# Mutating a nanobody against Immunity protein 7

The target is Immunity protein 7 of a polymorphic toxin system, possibly just one domain of it: MYQYHGWAVVIEGTGDEAGNGGKVNIYEKVKKYIEDLQPNVDVLDMKAINGQYHLWMTGLWNREPSSKFSPAEIMNNIGIIAPGSYGMLYVFNNEHPKHSNEFKVYVLARGNVEEKNDPFLSPLIPVVADDSDI

The starting binder is a 117-residue nanobody: QVQLQESGGGLVEAGGSLRLSCLGSGLVSRIFAVGWFRQAPGKEREFVASIFRDDGDTNYADSVKGRFTISRDNAKNTVYLQMSSLKPEDTAVYYCAGALTTGGNVWGQGTQVTVSS

A model of the two together, with the target as the first chain:
């Protein structure tokens, strides 16, 4: 089982050096990137809300997807495309060799995606005292 | 099969200039955007500048606007970062990264830039 929940605020760049009509349209570039992915994933959507663009992703797969559909790699590419964006991604993979009962957290900020341990929801399946006797 | 290799790093005095290069090899047509990132010791990696392959649109971090210029030479499969008015705070390992049309991304191994005061 591989599940993920993520969101980002995609910030359209206001300045460019190309002139009056050369403003970078970050929304269109991110939209073009995700359109190729959308038919092959459960949820990957983006909407304009009050001059900001909100992106969300969620899915439930039998196992970890290939690099093309990896939610962490999608967040990395959003950081390259739209470096002002920020967001968060929670991933749970019960086939992970060391972290089969934990979320991994990916934080998008300043074009960078950093992996962190989850202090809030992990472990997903609580360890009960009866399971730990002897 | 896309690879990126940075070059042009080194030691430079404050106020000086350097030009970094990001050479692409392999299936470089899959790269639709290239970004420069930097990481100082003990800090998170941060965005510096980016350029889109098809239209040459650029973005810059506020900390480098007016000092750094990103450019491309598609015939040479190379993206450049011209750094001017360098400050000690610009000291970092600089990485280039490519976003791929096929999904995923590729990173170079980095080049060290050291700015002495």
């Amino acid at each position: 089982m591989y599940q993920y929940h993520g969101w980002a605020v995609v910030i359209e760049g206001t300045g460019d050096e190309a002139g009056n009509g050369g403003k970078v349209n970050i929304y269109e570039k991110v939209k073009k990137y995700i359109e190729d992915l959308q038919p092959n994933v459960d949820v990957l959507d983006m909407k304009a809300i009050n001059g900001q663009y909100h992106l969300w992703m969620t899915g439930l797969w039998n196992r970890e997807p290939s690099s093309k559909f990896s939610p962490a790699e999608i967040m990395n590419n959003i950081g390259i495309i739209a470096p002002g964006s920020y967001g968060m991604l929670y991933v749970f993979n019960n086939e992970h060799p060391k972290h089969s009962n934990e979320f991994k957290v990916y934080v998008l900020a300043r074009g960078n995606v950093e992996e962190k341990n989850d202090p809030f929801l992990s472990p997903l399946i609580p360890v009960v005292a009866d399971d730990s006797d002897i | 099969q896309v690879q990126l290799q940075e070059s042009g790093g080194g030691l430079v005095e404050a106020g000086g200039s350097l030009r970094l290069s990001c050479l692409g090899s392999g299936l470089v047509s899959r790269i639709f955007a290239v970004g420069w990132f930097r990481q100082a010791p003990g800090k998170e990696r941060e965005f510096v500048a980016s350029i889109f392959r098809d239209d040459g649109d650029t973005n810059y971090a506020d900390s480098v606007k007016g000092r750094f210029t990103i450019s491309r030479d598609n015939a040479k499969n190379t993206v450049y970062l011209q750094m001017s008015s360098l400050k000690p705070e610009d000291t970092a390992v600089y990485y280039c990264a490519g976003a791929l049309t096929t999904g995923g991304n590729v990173w170079g191994q980095g080049t060290q830039v050291t700015v002495s005061s």

Numbering is sequential along each chain, with no antibody scheme applied. The structures are modeled rather than measured, so read every effect on binding as a prediction.

The site centers on two helical stretches of the target, one carrying Lys29, Lys32 and Tyr33, the other Glu73, Asn77, Ile80 and Ile81. Initially, the binder's CDR1 lies against Tyr33 and Ile81, CDR2 meets Lys29, and CDR3 reaches Asn77 and Ile80. Its framework covers target Pro83 and the segment from Arg110 to Glu114.

Each design mutates the working design, meaning the best so far, and is compared with it. All mutations are in the binder.

## 1. Phe52Leu + Thr58Ser + Leu100Phe

By the model, this design is far less likely to bind. In CDR2, Phe52 rests against target Lys29 and Ile81, whereas leucine keeps only Lys29. The binder's Asp57 also loses its salt bridge to that lysine. Position 58 has no stable contact either way, and position 100 only grazes the target. Losing the ring's nonpolar surface is a plausible cause, though it isn't isolated. The starting sequence remains the working design.

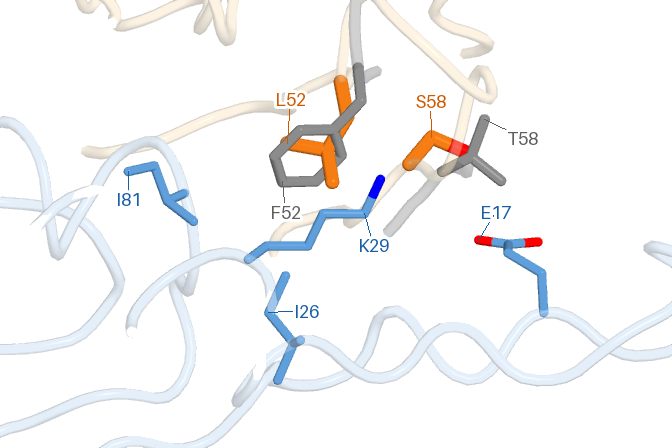
Phe52Leu and Thr58Ser near target Glu17, Ile26, Lys29 and Ile81, with old side chains gray, new ones orange and target residues blue. Throughout, dashed lines are the polar contacts of just the one model drawn; only those that persist from model to model count as bonds in the text.

## 2. Asp55Gly + Gly98Arg

Predicted binding becomes much less likely, and the model cannot place the binder reliably. Glycine removes the CDR2 carboxylate that pairs with target Lys29. In CDR3, a long, charged arginine replaces a glycine that just brushes target Ile80. Either the missing charge or the added bulk could be responsible, and neither mutation is kept.

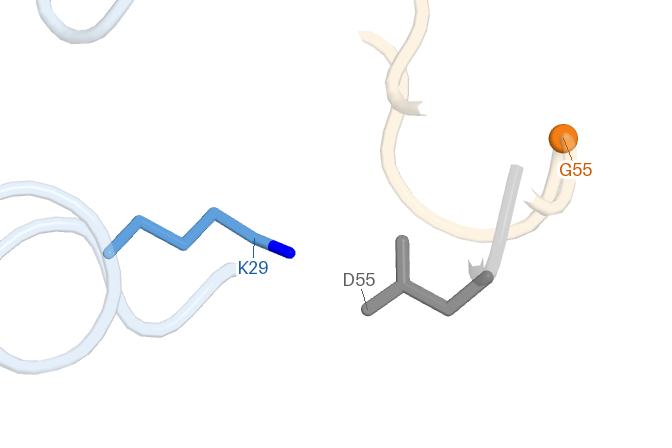
Asp55Gly beside target Lys29, with the variant overlaid on the earlier design's pose.

## 3. Arg30Glu + Phe32Tyr

The model rates this CDR1 pair more likely to bind. Tyrosine preserves the phenylalanine's contacts with target Tyr33 and Ile81, extends them to Lys29 and Lys32, and hydrogen-bonds to the Lys29 backbone. Position 30 makes no lasting contact before or after, although a negative charge might suit the target's lysines at a distance. The credit can't be divided here. Both mutations enter the working design.

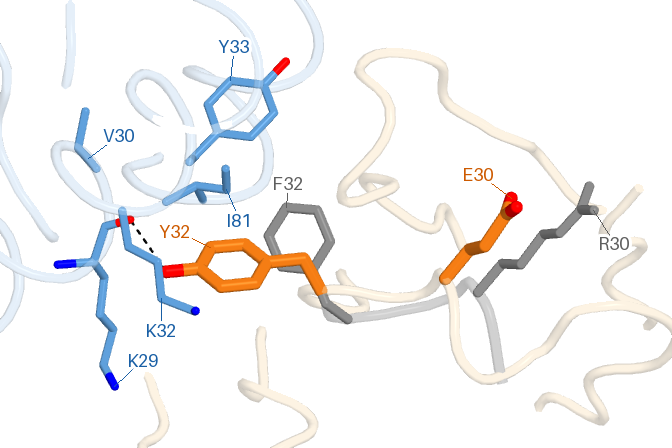
Phe32Tyr and Arg30Glu, shown with target Lys29, Val30, Lys32, Tyr33 and Ile81.

## 4. Tyr32Phe + Ala97Ile

This design is about as likely to bind as the working design, by the model. Restoring phenylalanine gives up the hydrogen bond and the packing against target Lys29 and Lys32. Meanwhile, Ile97 in CDR3 presses against target Ile80, which alanine only skims, and binder Ser50 gains a hydrogen bond to the Ile80 backbone. The effects may cancel, or both may be small. The working design stays as it is.

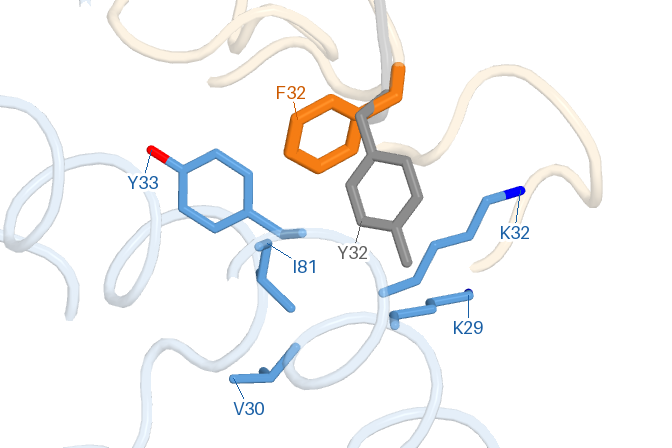
Tyr32Phe among target Lys29, Val30, Lys32, Tyr33 and Ile81.

## 5. Val28Thr + Tyr32Phe + Asp57Gly

Binding is more likely with these three, the model predicts. This time Phe32 loses the hydrogen bond but retains all of the tyrosine's packing partners. Position 28 has no stable contact with either side chain.

Gly57 gives up a salt bridge to target Lys29, yet binder Phe52 now reaches target Val24 and Ile26, and Ser50 bonds to the target's Ile80 backbone. Perhaps removing the aspartate lets CDR2 settle closer, trading an exposed ion pair for nonpolar contact. All three mutations carry forward.

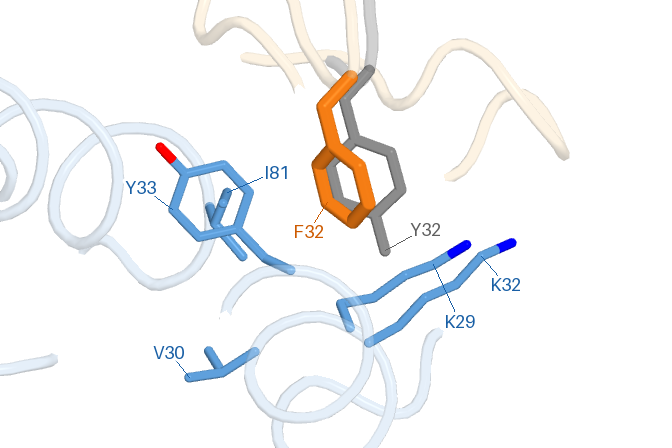
Tyr32Phe with target Lys29, Val30, Lys32, Tyr33 and Ile81.

## 6. Glu30Ser + Arg53Met + Thr101Ser

The model finds this combination less likely to bind. Positions 30 and 53 hold no steady contacts in either form. In CDR3, Thr101 brushes target Tyr33, Asp36 and Leu37, and serine brushes only Asp36. Elsewhere, binder Phe32 loses target Lys32 and Ser50 loses its hydrogen bond, while Asn105 gains contacts. Losing Glu30's charge could matter, but the contacts give no clear explanation. Nothing is kept.

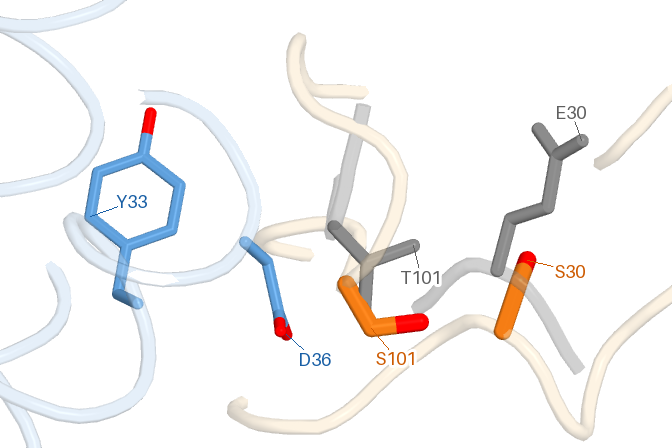
Thr101Ser and Glu30Ser, shown with target Tyr33 and Asp36.

## 7. Gly104Ser

On its own, this CDR3 mutation makes the design more likely to bind, by the model. Position 104 keeps its backbone hydrogen bond to target Asn77 and exchanges one with Lys68 for a bond to the Ser67 backbone. Binder Asn105 now packs against target Asn76 and Asn77, although it and Gly103 each lose a backbone interaction. A small hydroxyl seems well suited to this polar edge, and serine may also steady the loop. Ser104 joins the working design.

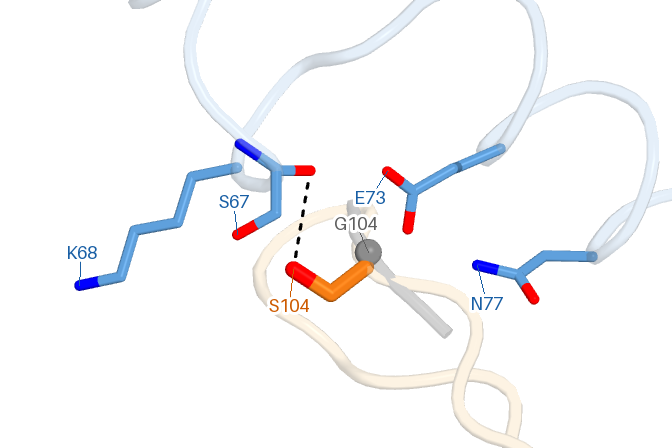
Gly104Ser next to target Ser67, Lys68, Glu73 and Asn77.

## 8. Phe52Thr + Thr58Arg + Ala99Val

The predicted chance of binding drops sharply. Phe52 spans target Val24, Ile26, Lys29 and Ile81, but threonine reaches only Lys29, albeit with a hydrogen bond. Arg58 merely grazes target Asn20. In CDR3, Val99 adds target Tyr33 to alanine's contacts with Asn77 and Ile80, while binder Leu100 loses its backbone bond to Tyr33. Binder Asp54 also loses its salt bridge to target Lys29. The uncovered hydrophobic patch is a likely contributor, and the design is set aside.

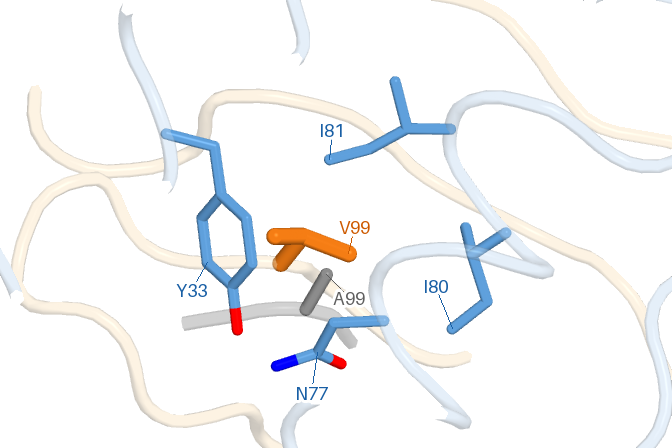
Ala99Val against target Tyr33, Asn77, Ile80 and Ile81.

## 9. Phe32Val + Gly56Leu + Asn105Arg

This design is much less likely to bind, by the model, which finds no dependable pose. Valine is probably too short to replace the ring lying across target Lys29, Lys32, Tyr33 and Ile81. Arginine replaces a compact CDR3 amide that hydrogen-bonds to target Asn77, and leucine adds bulk to CDR2 near target Gly19. Any of these could hurt, and none carries forward.

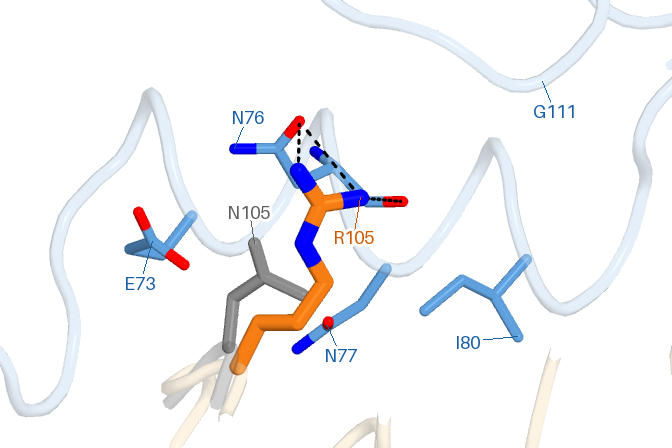
Asn105Arg with target Glu73, Asn76, Asn77, Ile80 and Gly111.

## 10. Phe32Val + Asp55Arg + Gly103Tyr

The model makes binding far less likely and offers no trustworthy complex. Besides removing the ring at position 32, this design turns a salt-bridge partner of target Lys29 into a positive charge that could repel it. It also puts a large ring on CDR3's Gly103, whose backbone bonds to target Asn77. These effects can't be separated, and the working design is unchanged.

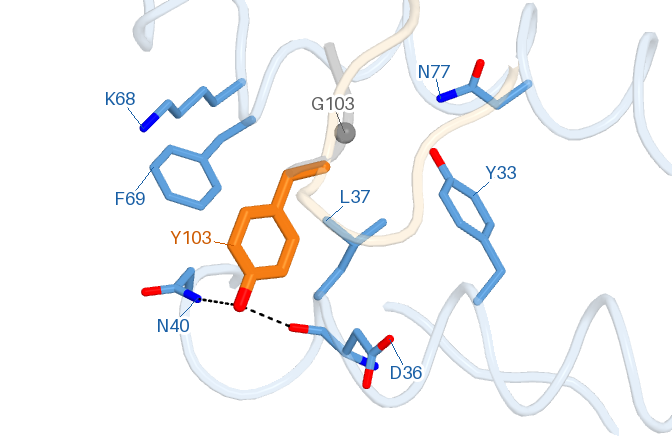
Gly103Tyr amid target Tyr33, Asp36, Leu37, Asn40, Lys68, Phe69 and Asn77.

## 11. Phe32Tyr

The predicted likelihood of binding is essentially unchanged. Tyrosine hydrogen-bonds to the target's Lys29 backbone and packs against Lys32, Tyr33 and Ile81. It loses the packing on Lys29, and binder Lys65 loses a hydrogen bond to target Thr14. The hydroxyl offers no net benefit here, which suggests that Arg30Glu contributed to design 3, although the background differs. Phe32 stays.

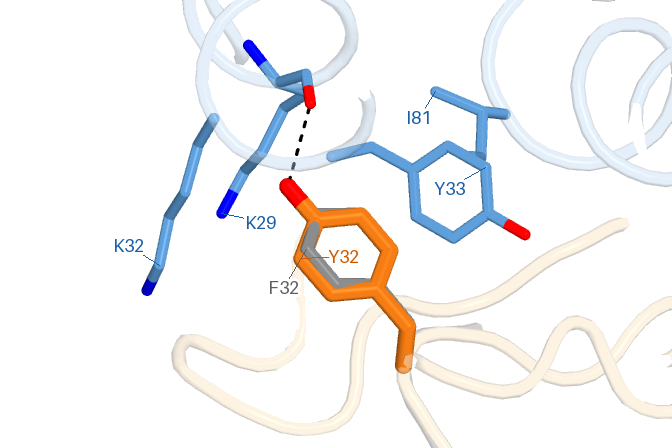
Phe32Tyr beside target Lys29, Lys32, Tyr33 and Ile81.

## 12. Phe52Leu + Ala99Gly

By the model, this pair is far less likely to bind, with no reliable placement on the target. Both mutations remove nonpolar surface. Leucine lacks the broad ring that covers target Val24, Ile26 and Ile81, and glycine lacks the methyl that meets Asn77 and Ile80. Glycine may also loosen CDR3. Neither is adopted.

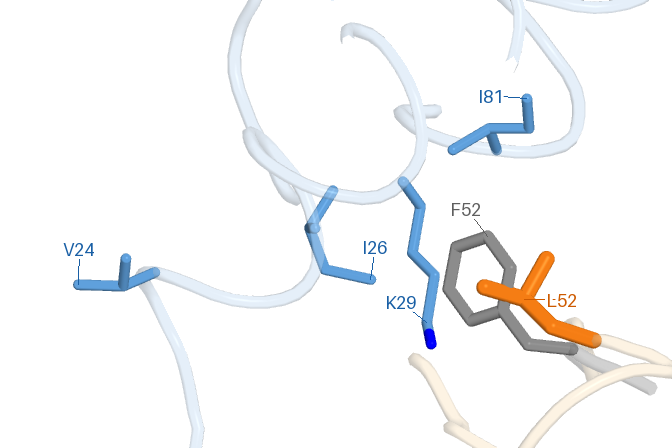
Phe52Leu facing target Val24, Ile26, Lys29 and Ile81.

## 13. Gly103Thr

This mutation alone leaves the design much less likely to bind, by the model. The backbone hydrogen bond to target Asn77 gives way to a glancing contact. Binder Ser50 loses its hold on target Ile80, and Phe47 loses target Gly111, despite new packing by binder Ala97 and Ala99. The loop probably needs glycine's small size or backbone freedom here, which would also fit the tyrosine in design 10. Gly103 stays.

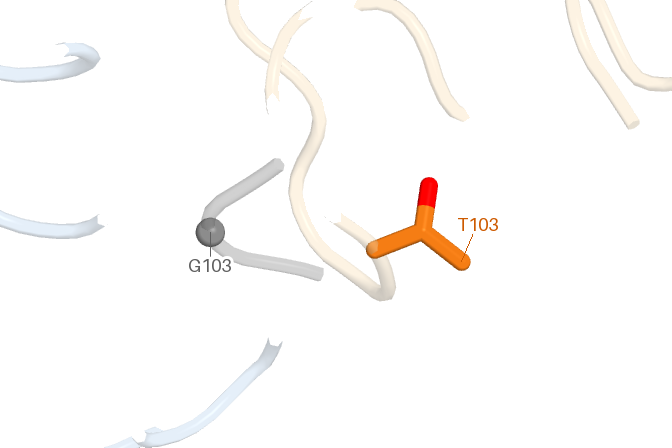
Gly103Thr, with the old binder overlaid on the new pose and no target residue close enough to draw.

## 14. Phe52Ser + Gly57Pro

Modeled binding is far less likely, and the pose is uncertain. Serine is too small and polar to cover the hydrophobic target residues under Phe52. Proline restricts the CDR2 backbone where glycine skims target Ala18, Gly19 and Val24. Lost packing and a distorted loop are both plausible, and the pair is dropped.

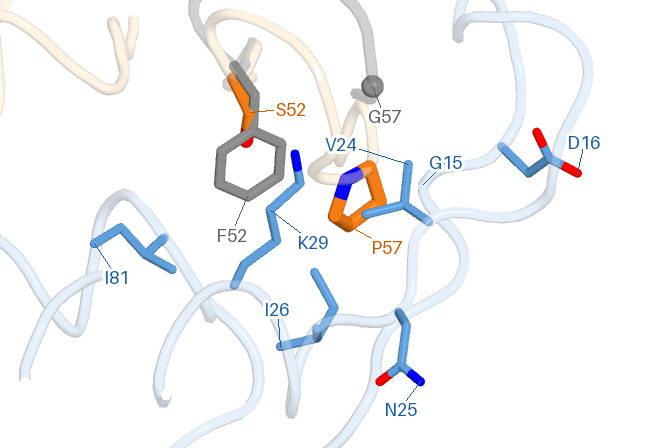
Phe52Ser and Gly57Pro overlaid on the earlier design's pose, near target Gly15, Asp16, Val24, Ile26, Lys29 and Ile81.

## 15. Gly56Arg + Ala99Gln

The model judges this design much less likely to bind and settles on no convincing pose. Arginine replaces a glycine near target Gly19, adding positive charge to a loop that pairs with the target's lysines. Glutamine puts a longer, polar chain where alanine fits against target Asn77 and Ile80. Crowding at either position could explain the result. Neither mutation is kept.

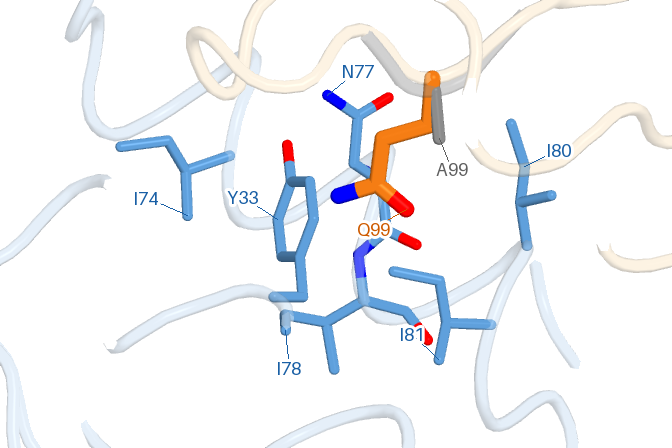
Ala99Gln overlaid on the earlier design's pose, with target Tyr33, Ile74, Asn77, Ile78, Ile80 and Ile81.

## The best design and what the target wants

The best overall is design 7, which differs from the start by Val28Thr + Arg30Glu + Asp57Gly + Gly104Ser. By the model, it is far more likely to bind than the starting nanobody, and its interface is predicted with confidence.

Its sequence is: QVQLQESGGGLVEAGGSLRLSCLGSGLTSEIFAVGWFRQAPGKEREFVASIFRDDGGTNYADSVKGRFTISRDNAKNTVYLQMSSLKPEDTAVYYCAGALTTGSNVWGQGTQVTVSS

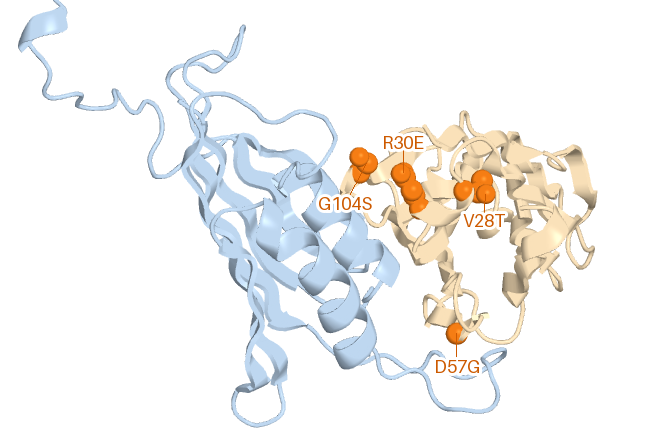
The final complex, with the target pale blue, the binder pale orange and side chains that differ from the start as orange spheres.

The predictions favor aromatic rings at binder positions 32 and 52, covering target Ile81 and its surroundings. Phenylalanine and tyrosine do equally well at 32. Every design that replaces Phe52 fares far worse, though each has other mutations too. Framework Phe37 and Phe47 extend the packing to target Ile80, Pro83 and Gly111, but are never varied.

For the target's lysines, the model favors acidic partners: Asp54 pairs with Lys29 and Lys32, and Asp55 with Lys29. Not every salt bridge is needed, since the best design has glycine at 57. Around target Asn77, it favors a compact CDR3, with Ala99 for packing and Gly103, Ser104 and Asn105 for hydrogen bonds. Single mutations directly support Gly103 and Ser104.

The predictions argue most clearly against a branched side chain at 103. On the weaker evidence of combined mutations, also avoid shrinking either key ring, removing or reversing Asp55's charge, changing the size of Ala99, or putting bulky residues at 56, 98 and 105.